The target is a 4Fe-4S Wbl-type domain-containing protein from Intrasporangiaceae.

Target sequence, possibly a single domain of the protein: MGIGIDEFLEKRVRDDERLGREALAKMPTEDSRLLEASDGRVSATGWRILRDAALKREMIFSHDDYLELPADGRPPVVECVTCRELYPCQSLRIAVAVYADHPTYNPAWRPFEPDTRAD

Starting nanobody (VHH), numbered sequentially along the chain: QVQLQESGGGLVQAGGSLRLSCAASGTDISSYQTGWYRQAPGKEREFVATIGRYGRTNYADSVKGRFTISRDNAKNTVYLQMNSLKPEDTAVYYCAVHLDSYSPDLYWGQGTQVTVSS

All structures and binding outcomes described here are computed predictions, not measurements.

With N58G/H98G, the binder is predicted to grip the target far worse than the starting design does. Originally, Asn58 in CDR2 rests against the target's Tyr66, and His98 in CDR3 lies against Leu67 and Val78 in the target's loops. The variant has no reliable bound arrangement. Glycine removes both side chains and loosens the backbone, but the cost cannot be divided between the two sites.

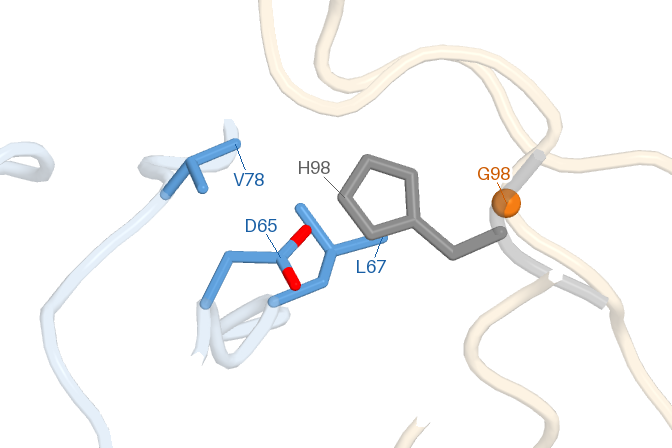
H98G beside target Asp65, Leu67 and Val78, with the old side chain in gray, the new residue in orange and the target's residues in blue. Only one of the repeated predictions is pictured each time, with dashes for its possible hydrogen bonds; the text counts only contacts that most of the models share.

The R56G/S101A variant's modelled engagement with the target fades sharply. In the starting design, Arg56 in CDR2 leans on the target's Val81, while Ser101 in CDR3 hydrogen-bonds to Asp65 and sits against Tyr87. Glycine has no side chain to reach Val81 and alanine no hydroxyl for Asp65. Either loss could explain why the variant cannot be placed dependably on the target.

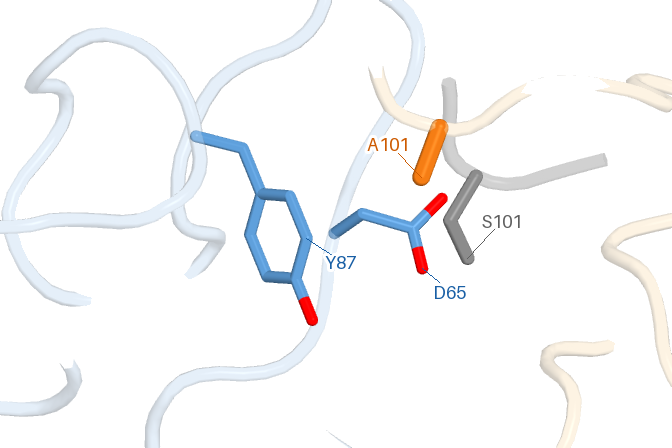
S101A shown with target Asp65 and Tyr87.

Q33F is a predicted loss for binding. Gln33 in CDR1 lies along the target's Leu67 and hydrogen-bonds to its backbone. Phenylalanine might suit the leucine side chain, but it cannot supply that bond, and the complex becomes uncertain. The position appears to need a polar group, a slimmer shape or both.

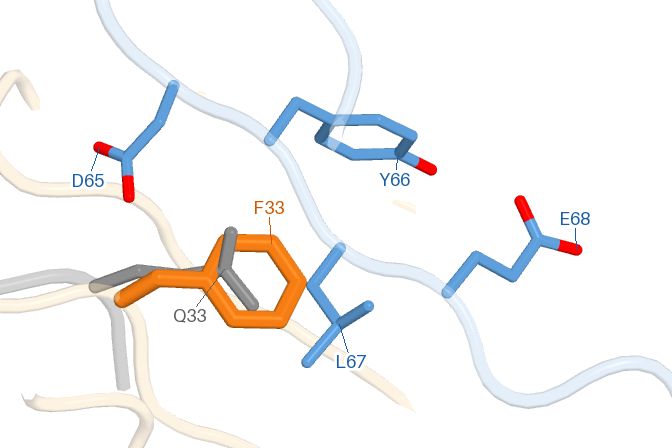
Q33F next to the target stretch from Asp65 to Glu68.

With R53F/R56N, the binder's expected grip is far weaker. Arg53 in CDR2 forms salt bridges with an acidic cluster on the target, made up of Asp6 in a helix and Asp64 and Asp65 in a loop. Phenylalanine offers these carboxylates no charge, and asparagine is shorter than the Arg56 that reaches Val81. No trustworthy complex emerges. Losing the salt bridges is the more plausible cause, although the mutations are not separated.

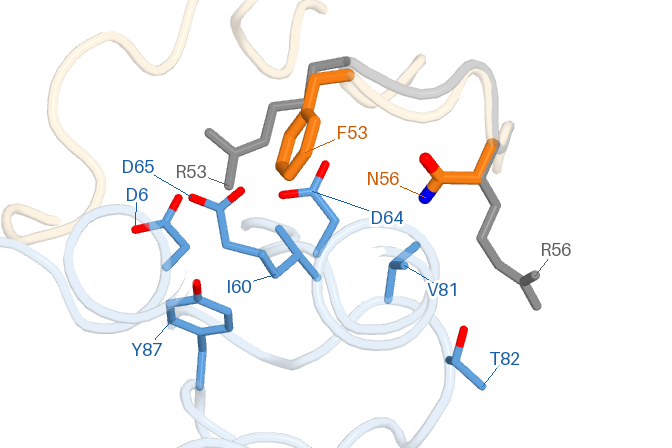
R53F/R56N laid onto the earlier design's pose, with target residues including Asp6, Asp64, Asp65 and Val81.

The Y54F/S103L variant's engagement is predicted to remain steady. Tyr54 in CDR2 sits against the target's Phe61 and Asp64, and phenylalanine keeps those contacts while also meeting Ile60, which suggests that the hydroxyl is dispensable. Position 103 in CDR3 only grazes Val78 as either serine or leucine. The starting design remains the running best.

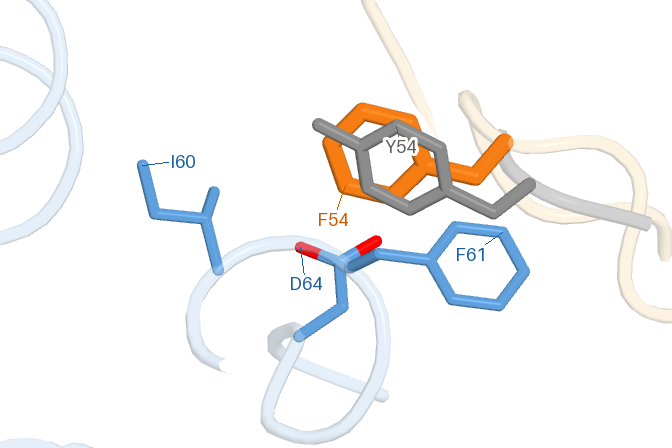
Y54F with target Ile60, Phe61 and Asp64.

R56W is a computed gain for binding. Like the arginine it replaces, the binder's Trp56 rests on the target's Val81, and it adds a hydrogen bond to the backbone of Phe61. The indole combines a broad nonpolar face with a hydrogen-bond donor, which probably suits this site better than a flexible, charged chain. This variant becomes the running best.

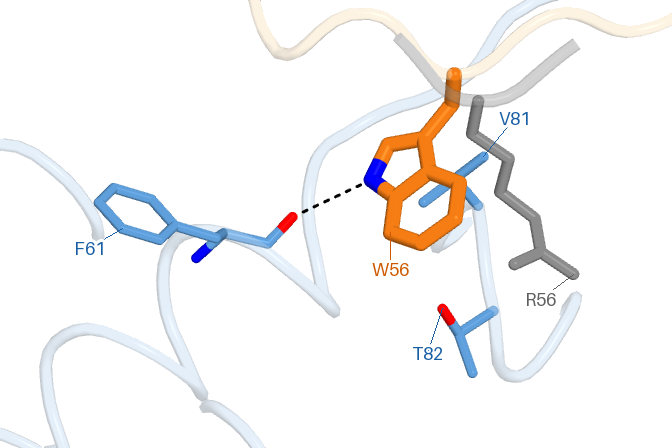
R56W with target Phe61, Val81 and Thr82.

With T50F/R53N, the binder is predicted to hold the target far less well than the running best, and its position becomes unreliable. Thr50 in CDR2 only brushes the target's Tyr66, and a phenyl ring may not fit there. Asparagine at 53, though polar, lacks the length and charge with which arginine engages Asp6, Asp64 and Asp65. Both replacements of Arg53 thus accompany a large decline, each alongside a second mutation.

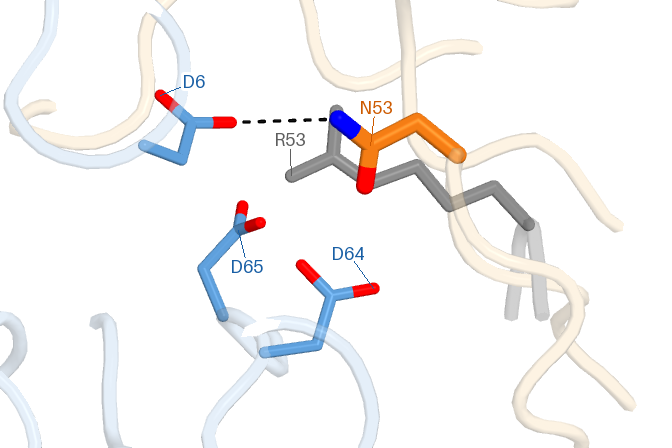
R53N with target Asp6, Asp64 and Asp65.

The S101R/D105E variant's modelled engagement intensifies. Where the binder's Ser101 offers a hydrogen bond to the target's Asp65, Arg101 forms salt bridges with Asp6 and Asp65 and still lies against Tyr87. Arg53 gives up its bridge to Asp65, so the arginines now share the acidic cluster. Position 105 in CDR3 merely skims Leu67 before and after, making the added positive charge the likelier explanation, although the pair is tested together. Both mutations join Trp56 in the running best.

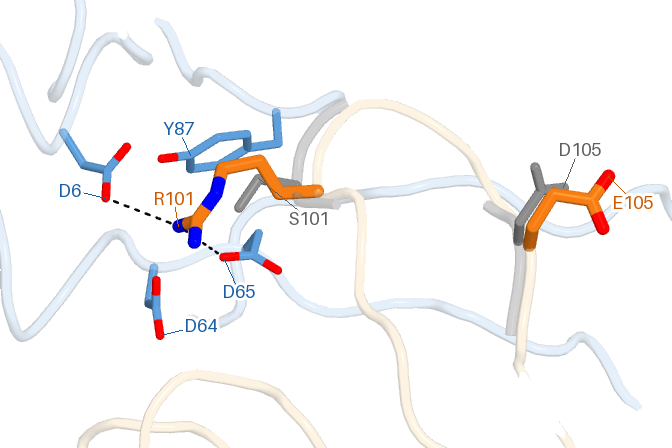
S101R/D105E with target Asp6, Asp64, Asp65 and Tyr87.

Y54V/R101G is a large predicted loss for binding. In the running best, Tyr54 covers the target's Ile60, Phe61 and Asp64, a span that valine is probably too short to match. Glycine at 101 removes the salt bridges to Asp6 and Asp65 along with the contact with Tyr87. The variant finds no convincing placement, and either mutation could be responsible.

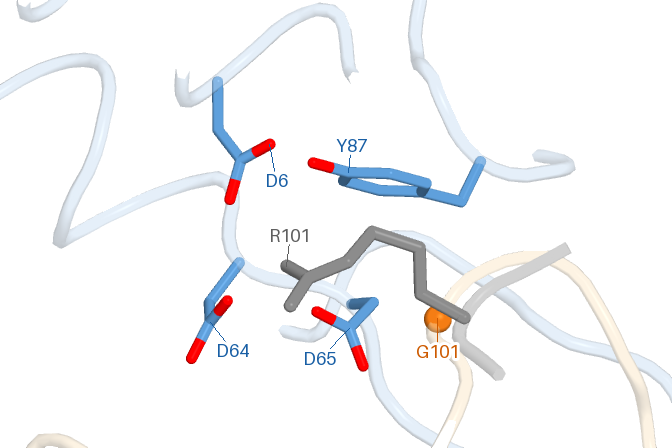
R101G with target Asp6, Asp64, Asp65 and Tyr87.

With Q33L/E105L, the binder's computed grip is far poorer, and its bound position is again uncertain. Leucine is close to Gln33 in size but cannot hydrogen-bond to the backbone of the target's Leu67. Together with Q33F, this points to a need for the amide. Glu105 has little contact to lose, though exchanging its charge for a nonpolar group may also contribute.

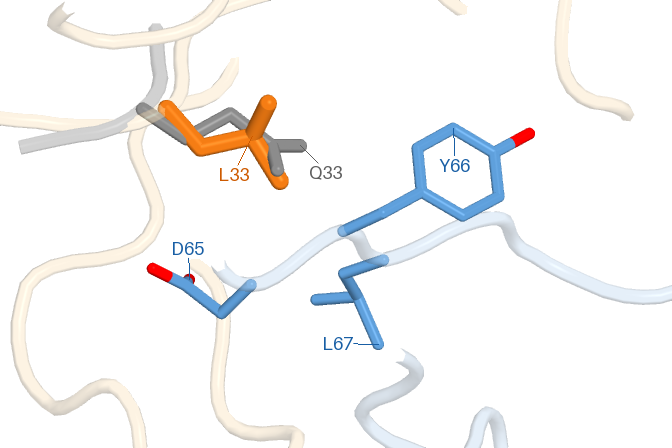
Q33L with target Asp65, Tyr66 and Leu67.

The Y102D/S103G variant's engagement is predicted to fade. Tyr102 in CDR3 lies against the target's Gly4 and Tyr87 and hydrogen-bonds to the backbone of Ile5, whereas aspartate keeps no lasting contact and brings negative charge near an acidic region. Gly103, like serine, only grazes Val78, but may loosen the loop. Elsewhere, the binder's Arg101 leaves Tyr87 and Asn58 loses a hydrogen bond to the target's Arg84.

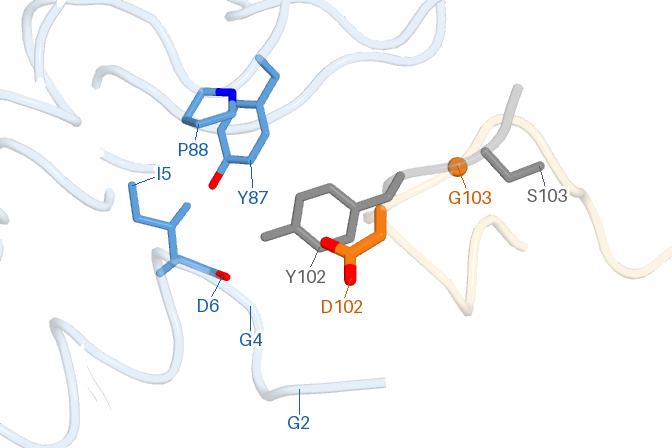
Y102D/S103G with target residues including Gly4, Ile5, Asp6 and Tyr87.

P104R is binding-neutral in the prediction. Pro104 in CDR3 rests on the target's Pro76. Arginine keeps that contact, hydrogen-bonds to the Pro76 backbone and reaches Leu67, while framework Trp108 meets the target's Leu69. However, His98 loses touch with Val78, and Arg101 no longer lies closely against Asp65 and Tyr87. The gains and losses appear to cancel, and the running best keeps its proline.

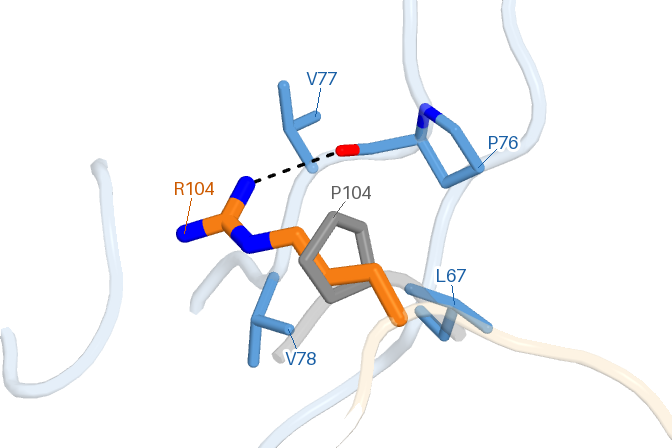
P104R with target Leu67, Pro76, Val77 and Val78.

With Y54F/L106F, the binder is predicted to grip the target better. Phe54 meets the same target residues as tyrosine does in the running best, namely Ile60, Phe61 and Asp64. In CDR3, Leu106 touches only Leu67, while the larger Phe106 spans Leu67 and Leu69. The framework also draws in, with Tyr37 hydrogen-bonding to the Leu69 backbone and Phe47 meeting Glu68. Trp56 trades its bond to Phe61 for contact with Tyr66, Asn58 loses its bond to Arg84, and Arg101 leaves Tyr87.

Since Y54F made little difference when paired with S103L, better coverage of the target's leucines by Phe106 is the likelier source of the gain, though it is not isolated. Both mutations are carried into the running best.

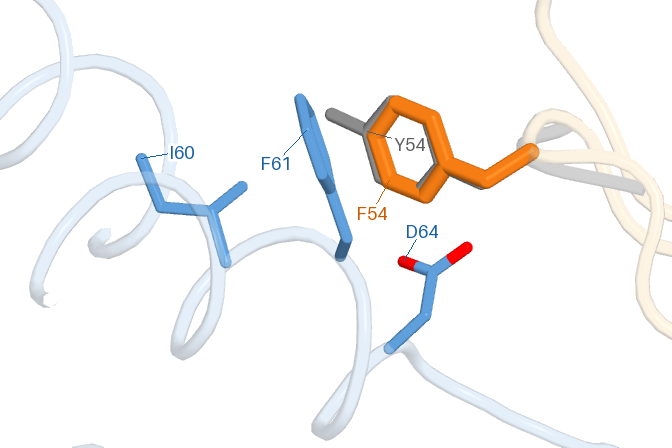
Y54F with target Ile60, Phe61 and Asp64.

The F54H/P104L variant's modelled engagement weakens. The smaller, more polar His54 keeps the target's Phe61 and Asp64 but loses Ile60, and Leu104 rests on Pro76 as proline does. Arg53 regains a salt bridge with Asp65 but sits less closely against Asp64, while His98 loses its contact with Val78 and the hydrogen bond it makes to Asp65 in the running best. Poorer coverage of the target helix and a shift in CDR3 are both plausible causes.

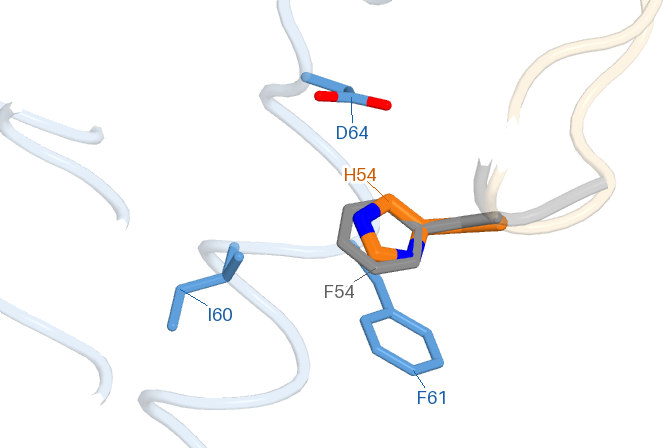
F54H with target Ile60, Phe61 and Asp64.

E105D is computed to be binding-neutral. Either acidic side chain only skims the target's Leu67, and the one loss elsewhere is the nonpolar contact between the binder's Gln33 and that leucine. This reversal supports the inference that S101R supplies the benefit in S101R/D105E. The running best retains Glu105.

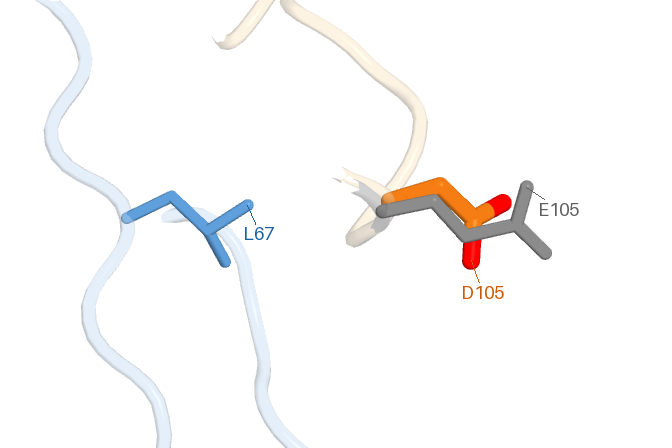
E105D with target Leu67.

With H98L, the binder's predicted grip is far weaker. His98 hydrogen-bonds to the target's Asp65 while lying against Leu67 and Val78, and leucine preserves only the Leu67 contact. Trp56 shifts from Tyr66 toward Phe61, regaining its backbone bond, and Tyr102 loses Tyr87. The imidazole seems to fit a site that is both polar and nonpolar, consistent with the earlier decline of N58G/H98G. The mutation is not kept.

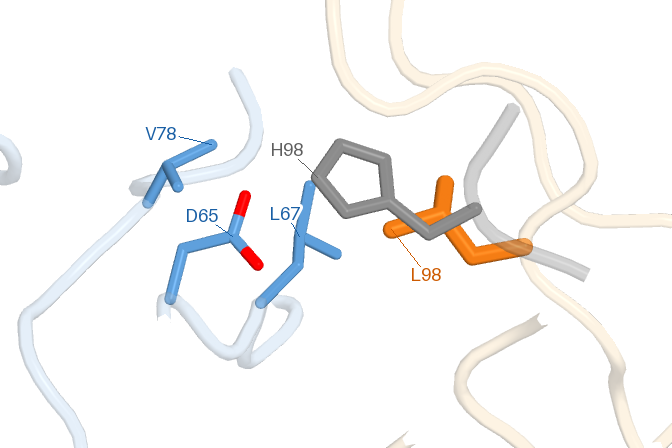
H98L with target Asp65, Leu67 and Val78.

The best design overall carries Y54F/R56W/S101R/D105E/L106F. It is predicted to bind far better than the starting design, with moderate confidence in the modelled interface.

Final sequence: QVQLQESGGGLVQAGGSLRLSCAASGTDISSYQTGWYRQAPGKEREFVATIGRFGWTNYADSVKGRFTISRDNAKNTVYLQMNSLKPEDTAVYYCAVHLDRYSPEFYWGQGTQVTVSS

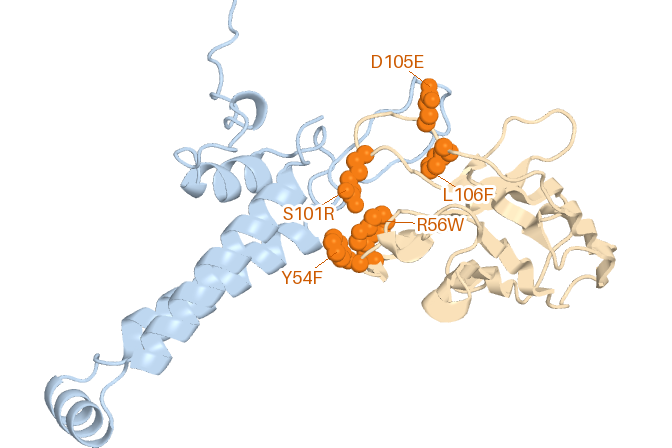
The whole final complex, with the target in pale blue, the binder in pale orange and the side chains that differ from the start as orange spheres.

Against this target, the predictions favor a binder that combines positive charge, aromatic surface and well-placed polar groups. The target's Asp6, Asp64 and Asp65 call for long cationic side chains, supplied by Arg53 and Arg101. Its nonpolar patches suit aromatic rings: Phe54 on Ile60 and Phe61, Trp56 on Tyr66 and Val81, Tyr102 on Tyr87, and Phe106 on Leu67 and Leu69. The target loop from Asp65 to Leu69 also needs hydrogen-bond partners, with His98 serving Asp65, Asn58 serving Tyr66, and Gln33 and Tyr37 meeting the backbone. The evidence is most direct for Gln33, Trp56 and His98, each tested by a single mutation.

The predictions disfavor nonpolar replacements for Gln33 or His98 and, on the weaker evidence of paired mutations, loss of charge at 53 or 101, smaller side chains at 54, glycine at contact positions and aspartate at 102. Binder positions 103 to 105 tolerate some substitutions but show no clear benefit from them, even where new contacts form.